Nanobody recognition of an ABM domain-containing protein

The target, an ABM domain-containing protein from Methanobacteriaceae: MIIVNATITAKPGKRDELISKSQDLIKATRLEPGCISYNLYASTEDEDALVMIEQWENKEVLDTHMQTEHFKAFGVAIGDILAEELGIDLYSAEKV

The starting nanobody: DVQLVESGGGLVQPGGSLRLSCAYSGSVSYFYSLDWYRQAPGKERELVAGIRFLFFIMADSTNYADSVKGRFTISRDSAKNTVYLQMNSLKPEDTAVYYCNARRKSGYKRYDYWGQGTQVTVSS

A model of the two together, with the target as the first chain:
């Protein structure tokens, strides 16, 4: 199983716009073969900080996800409202 | 661990061409920038060409040092995990060690990665 933490920092005042623009991505991604979970979380302490926490069956299905039209469309839609580059961390994980 | 390996350097005559390659490997390959730098003897390392990425797969912009504009072209083959520097119309002043640089972000922390460099010598 692959776990992804995608750390997102919105420009001041852009958090709700980012959340709104994420909805099509989230819906389409959950329908992809090999997507186990795909959830956006907002920080309770930093109004501009969010994280996408994702679970994928393997690296190959994650690589396929990054080539989808809904992933690319999301990148275009939010590029101007990000304060910083995304922080991407991948983990190979097993349930204990 | 991220590793960058440059290749394609060598000796070439003025007016000639070379293509440098930088292969990147390791557990992480999601970079927000891939750059070429160079360092001539007795000089500071300087940026030659760079690509910034939106979401590490979509090139957002490229930039070039004024001294190489129109002669050098940076490109990336994401399927091969390789960034290229096509160098045309080479001049003696292009003689330097050329370094590949990659930058990524993990959480809120930024990371730089450097290759060992490849020598380019432009001489008659």
């Amino acid at each position: 199983m692959i776990i992804v933490n995608a750390t997102i920092t919105a420009k001041p005042g852009k958090r709700d716009e980012l959340i709104s623009k994420s909805q099509d991505l989230i819906k389409a991604t959950r329908l992809e073969p090999g997507c186990i979970s795909y959830n956006l979380y907002a920080s309770t302490e930093d109004e501009d900080a969010l994280v996408m926490i994702e679970q994928w069956e393997n690296k190959e299905v994650l690589d396929t996800h990054m080539q989808t039209e809904h992933f690319k469309a999301f990148g275009v839609a939010i590029g101007d409202i990000l304060a910083e580059e995304l922080g991407i961390d991948l983990y190979s994980a097993e349930k204990v | 661990d991220v590793q960058l390996v440059e290749s394609g350097g060598g000796l070439v005559q003025p007016g000639g061409s070379l293509r440098l390659s930088c292969a990147y490997s390791g557990s992480v390959s999601y970079f927000y920038s891939l750059d070429w730098y160079r360092q001539a003897p007795g000089k500071e390392r300087e940026l030659v060409a760079g690509i910034r990425f939106l979401f590490f797969i979509m090139a957002d912009s490229t930039n070039y040092a004024d001294s190489v504009k129109g002669r050098f072209t940076i490109s990336r083959d994401s399927a091969k995990n390789t960034v290229y520097l096509q160098m045309n119309s080479l001049k003696p002043e292009d003689t330097a060690v050329y370094y590949c640089n990659a930058r990524r972000k993990s959480g809120y922390k930024r990371y730089d990665y450097w290759g060992q460099g490849t020598q380019v010598t432009v001489s008659s």

The site combined a largely nonpolar helical surface (target M66, F71, F74, G75, I78), strand residues (T7, I88, D89, L90) and an acidic loop (E84, E85, L86). The nanobody's CDR2 covered the helices, CDR3 ran along the loop and strands, and CDR1 reached both regions. Residues are numbered sequentially along each chain, not by an antibody scheme. All structures and outcomes here were computed, and no binding was measured. Each mutant was compared with the working design, the best up to that point.

1. Y32->F/Y108->F left predicted affinity essentially unchanged. In CDR1, F32 still lay against target E85; in CDR3, F108 kept target T7 and also reached A49. Neither hydroxyl appeared necessary in this pose, and the starting nanobody remained the working design.

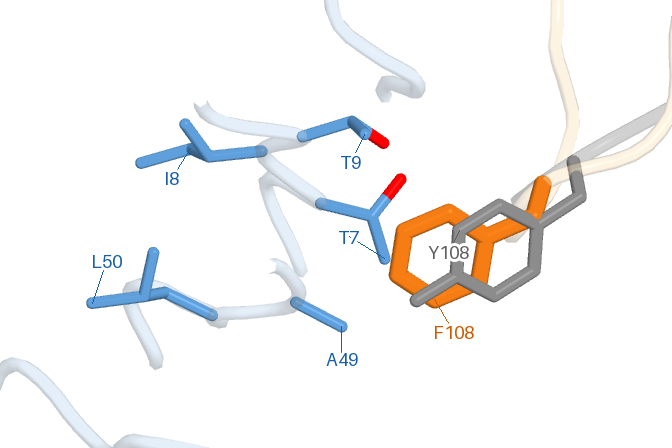
Y108->F near target T7 and A49, with the old side chain gray, the new one orange and target residues blue. Here and below, any dashes link polar atoms that lie close in one sampled model; the text follows the consensus of the predictions, so the two can differ.

2. Y30->G/Y32->L was predicted to weaken binding. These CDR1 tyrosines had rested on target M66, I88 and L90, and on E85, respectively. The mutant could not be placed reliably. Lost packing surface is a plausible cause, though neither mutation could be singled out.

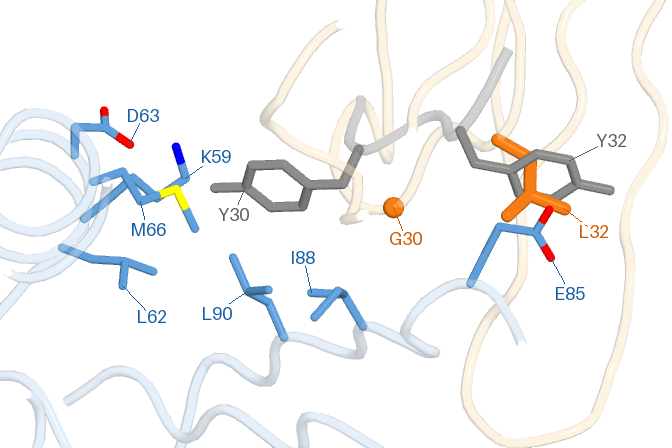
Y30->G/Y32->L laid onto the earlier pose, near target M66, E85, I88 and L90.

3. Y30->V/L54->N increased predicted affinity and became the working design. V30 kept only target L90, while N54 in CDR2 gave up the leucine's contacts with G75 and G79. The pose shifted: binder F55 moved from the helices to target I88, and F56 settled against F71, F74, G75, I78 and L86. The gain may have come from this repacking, which could not be assigned to either mutation alone.

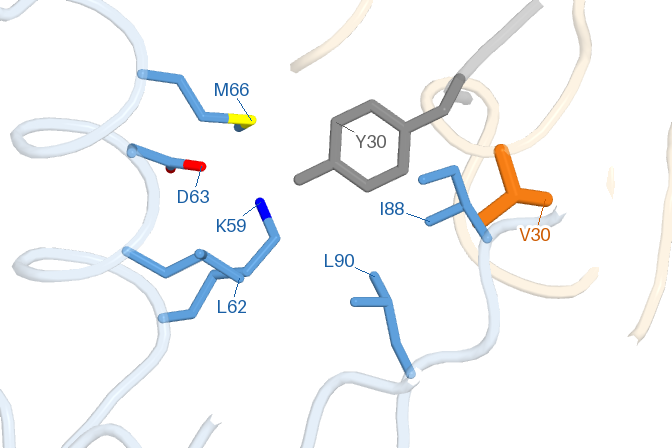
Y30->V near target M66, I88 and L90.

4. With Y32->F/Y108->D, predicted affinity fell sharply and no dependable pose emerged. Y32 had touched target E85, while Y108 now lay on T7 and A49 and hydrogen-bonded to the L50 backbone. Since F32 had been tolerated earlier, suspicion fell on the aspartate, which replaced a ring with a negative charge near an acidic surface.

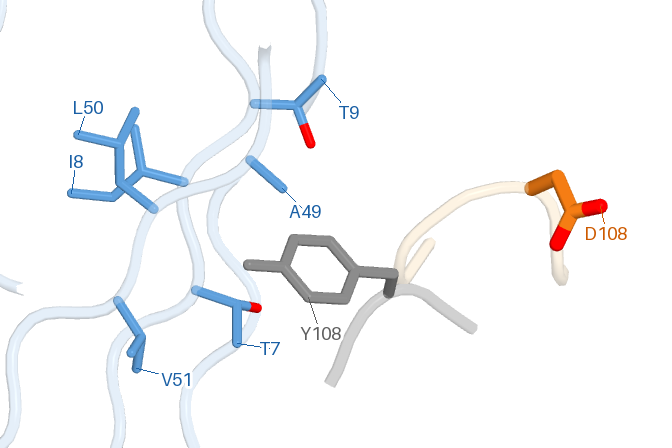
Y108->D laid onto the earlier pose, near target T7, A49 and L50.

5. F55->Y made no appreciable difference to predicted binding and was not kept. The phenylalanine had touched only target I88, whereas the tyrosine also reached M66, F71 and L86. The broader contact brought no evident gain.

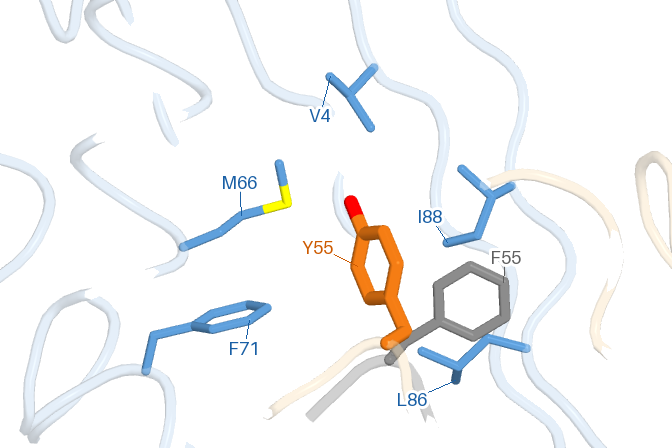
F55->Y among target M66, F71, L86 and I88.

6. F56->Y/G107->A was predicted to weaken binding greatly. F56 had occupied the nonpolar patch around target F74, and the backbone of G107 in CDR3 had hydrogen-bonded to target T7 and D89. With no reliable pose for the mutant, either mutation could have been responsible.

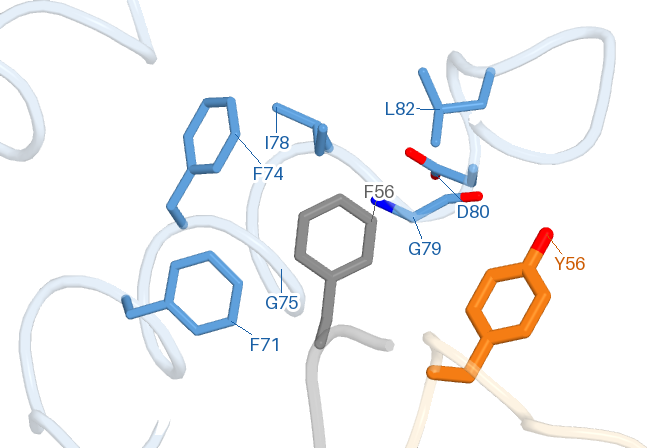
F56->Y laid onto the earlier pose, near target F71, F74, G75 and I78.

7. G107->A alone also caused a large decrease in predicted affinity, again without a trustworthy pose. It was therefore enough to account for the preceding result. Even a methyl group may crowd target T7 and D89, or the loop may need a backbone conformation that only glycine readily adopts.

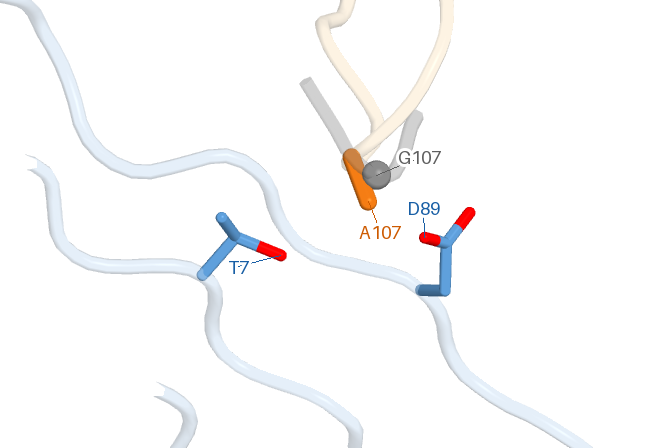
G107->A beside target T7 and D89.

8. Predicted affinity decreased with F56->Y/M58->W. Y56 retained only target L86 from the nonpolar patch. Nearby in CDR2, W58 lost the methionine's contact with target M66 and merely grazed K72, G75 and V76. The added bulk may have unseated the loop, but the two effects were not separated.

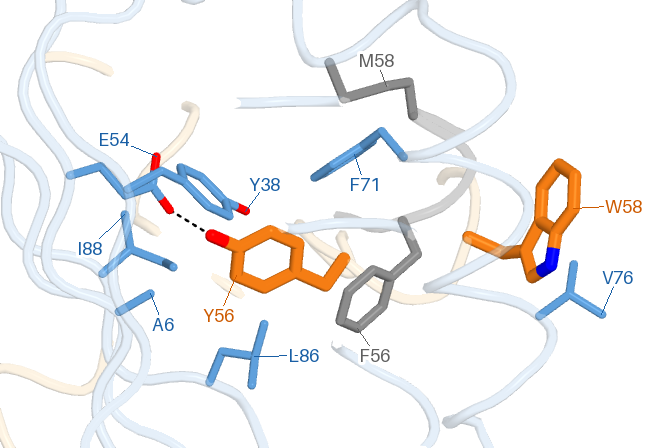
F56->Y/M58->W with target F71, V76, L86 and I88.

9. F56->M/Y108->R was about neutral for predicted binding and was not adopted. M56 covered much the same patch, losing target F71 and gaining L82. R108 left T7, A49 and L50 to pack on and hydrogen-bond to target T9, and formed salt bridges with D46 and E84. Binder G107 lost its backbone hydrogen bonds, a cost the new charge pairs may have offset.

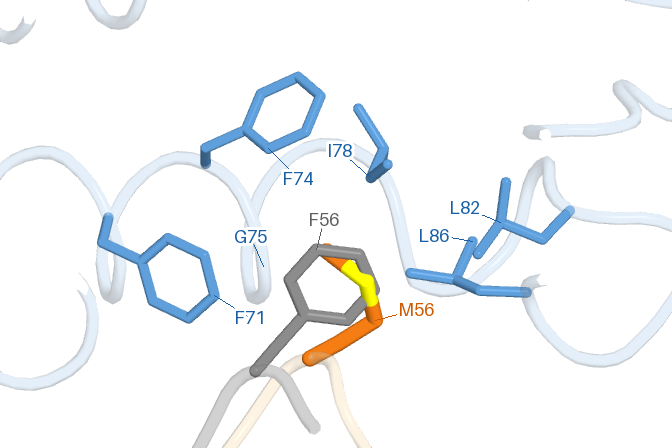
F56->M against target F74, G75, I78, L82 and L86.

10. Y32->R was predicted to weaken binding severely. The tyrosine had packed on target E85, but an arginine facing this acid yielded no credible pose. The ring may have mattered more than an opposite charge, particularly as binder R110 already paired with E85.

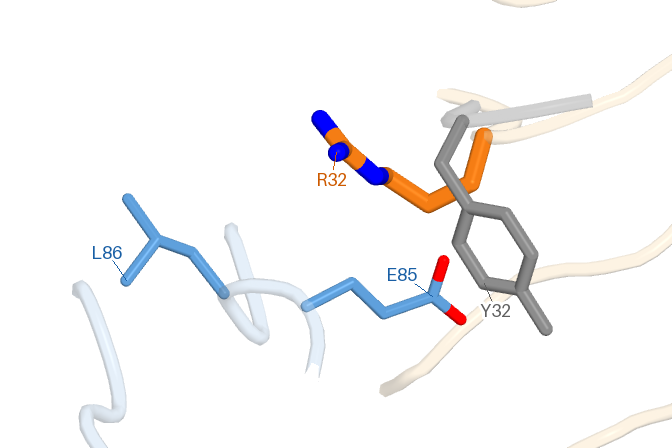
Y32->R near target E85 and L86.

11. V30->P lowered predicted affinity. Proline lost the valine's contact with target L90, and in CDR3, R104 lost its hydrogen bond to the I88 backbone and its salt bridge with D89. The constrained proline backbone may have disturbed the fit beyond CDR1.

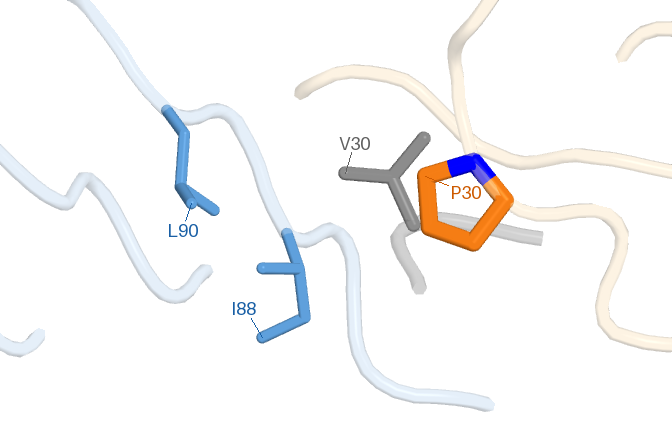
V30->P near target I88 and L90.

12. F55->Y/Y108->F was predicted to strengthen binding, and both mutations entered the working design. Y55 again extended from target I88 to M66, F71 and L86. F108 stayed on T7 and A49 without the hydrogen bond to L50. F55->Y alone had been neutral, and Y108->F was never tested alone, so the gain could reflect either the phenylalanine or the combination.

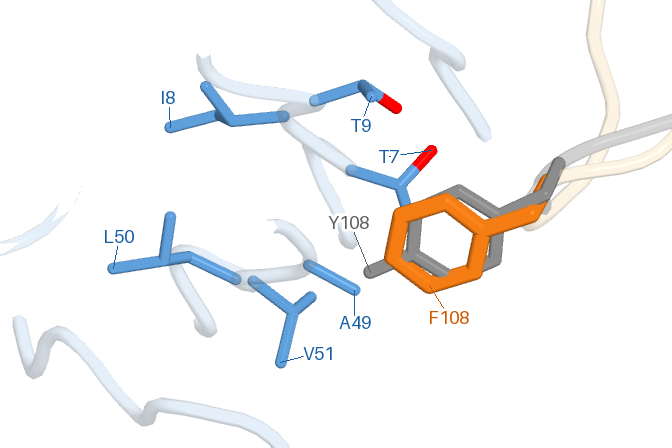
Y108->F beside target T7, A49 and L50.

13. R104->Q/K105->E produced a steep drop in predicted affinity and left the pose unresolved. R104 had paired with target D89 and bonded to the I88 backbone. K105 had paired with E84, packed on E85 and L86, and bonded to the backbone at E85 and I88. Removing one positive charge and reversing the other probably set CDR3 against this acidic stretch.

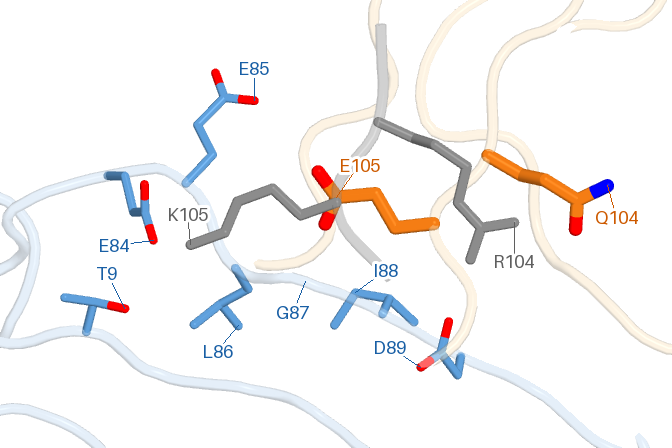
R104->Q/K105->E near target E84, E85, I88 and D89.

14. For G107->S/F108->L, predicted binding was much weaker, and no reliable complex was obtained. The glycine had bonded to target T7 and D89, and the ring had covered T7 and A49. The result fitted the earlier intolerance of a side chain at 107, leaving the leucine's effect unknown.

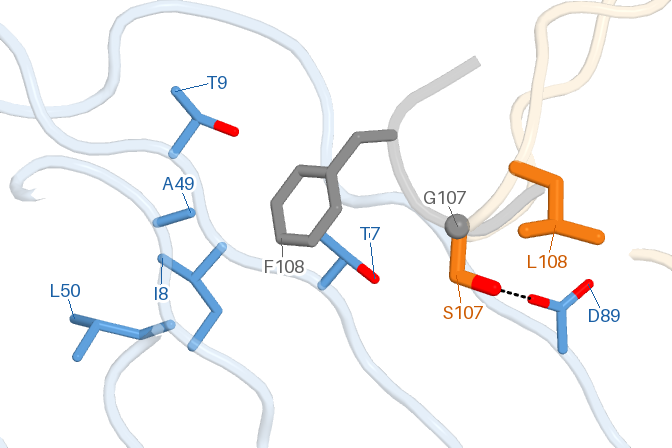
G107->S/F108->L near target T7, A49 and D89.

15. F31->Y raised predicted affinity and was carried into the working design. Neither side chain at this CDR1 position made lasting contact with the target, so the contacts did not explain the gain. An indirect effect on loop shape was possible.

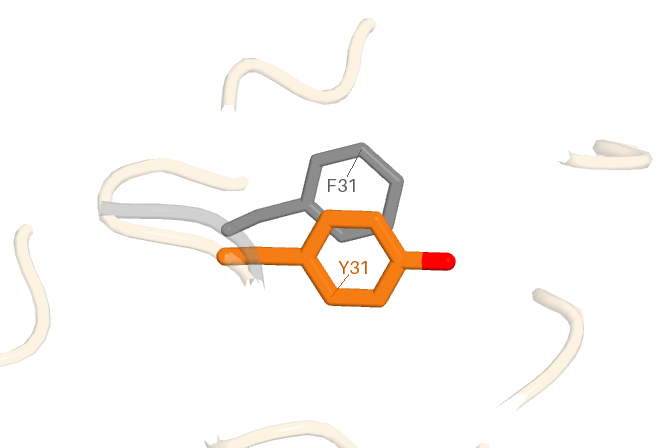
F31->Y, with no target residue close enough to be drawn.

16. Y55->L/G107->R markedly decreased predicted affinity, and the mutant could not be positioned with confidence. The ring spanning target M66, F71, L86 and I88 was gone, and a long side chain replaced the glycine beside T7 and D89. Given the alanine result, the arginine may have sufficed to cause the loss.

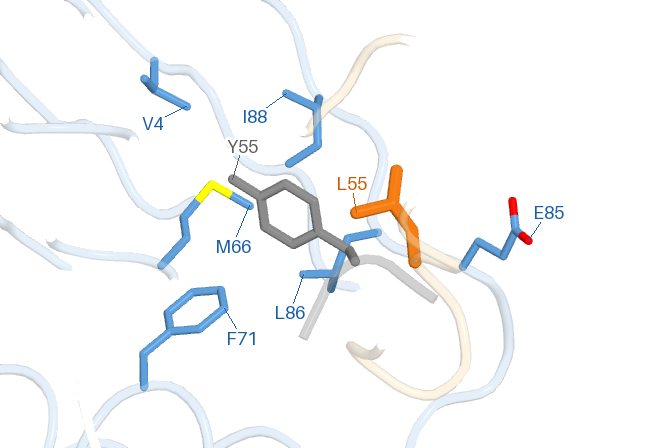
Y55->L near target M66, F71, L86 and I88.

17. F56->Y/R110->K left predicted binding about level and was not retained. Y56 kept the phenylalanine's contacts, and binder I57 gained target K72, G75 and V76. In CDR3, K110 only brushed target E84, where arginine had formed salt bridges with E84 and E85. Tyrosine could thus be accommodated at 56, although gains and losses may have cancelled.

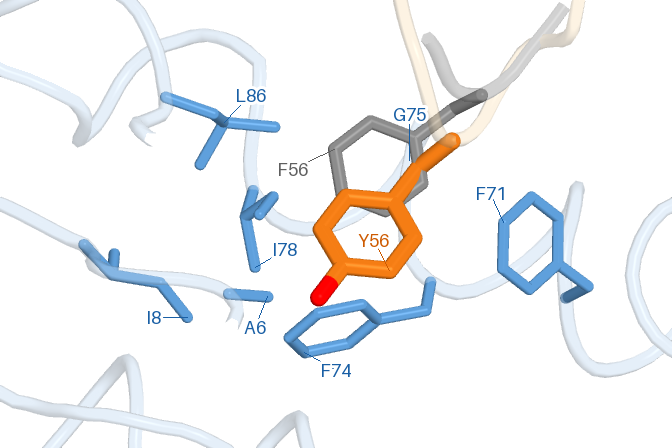
F56->Y against target F71, F74, G75, I78 and L86.

The best design was mutant 15, carrying Y30->V/F31->Y/L54->N/F55->Y/Y108->F. It was predicted to bind far more strongly than the starting nanobody, with moderate confidence in the modelled interface.

Its sequence: DVQLVESGGGLVQPGGSLRLSCAYSGSVSVYYSLDWYRQAPGKERELVAGIRFNYFIMADSTNYADSVKGRFTISRDSAKNTVYLQMNSLKPEDTAVYYCNARRKSGFKRYDYWGQGTQVTVSS

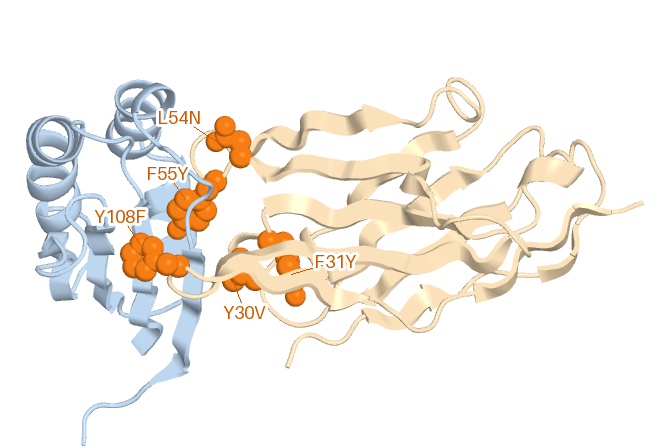
The final complex, with the target pale blue, the nanobody pale orange and side chains that differ from the start as orange spheres.

Against this target, the predictions favored a largely nonpolar CDR2 and a basic CDR3. Binder position 55 suited an aromatic ring near target I88, and 56 a large hydrophobic side chain against F74, G75 and I78, with M58 resting on M66. R104, K105 and R110 complemented target D89, E84 and E85, although the salt bridges of R110 appeared dispensable in one combination. Position 107 called for glycine, and 108 suited phenylalanine on target T7 and A49, or arginine reaching nearby acids. In CDR1, the preferred pattern was valine at 30 near target L90, tyrosine at 31 and a ring at 32 against E85.

The predictions argued most clearly against a side chain at 107, arginine at 32 and proline at 30. On evidence from paired mutations only, they also disfavored acidic residues at 105 or 108 and tryptophan at 58.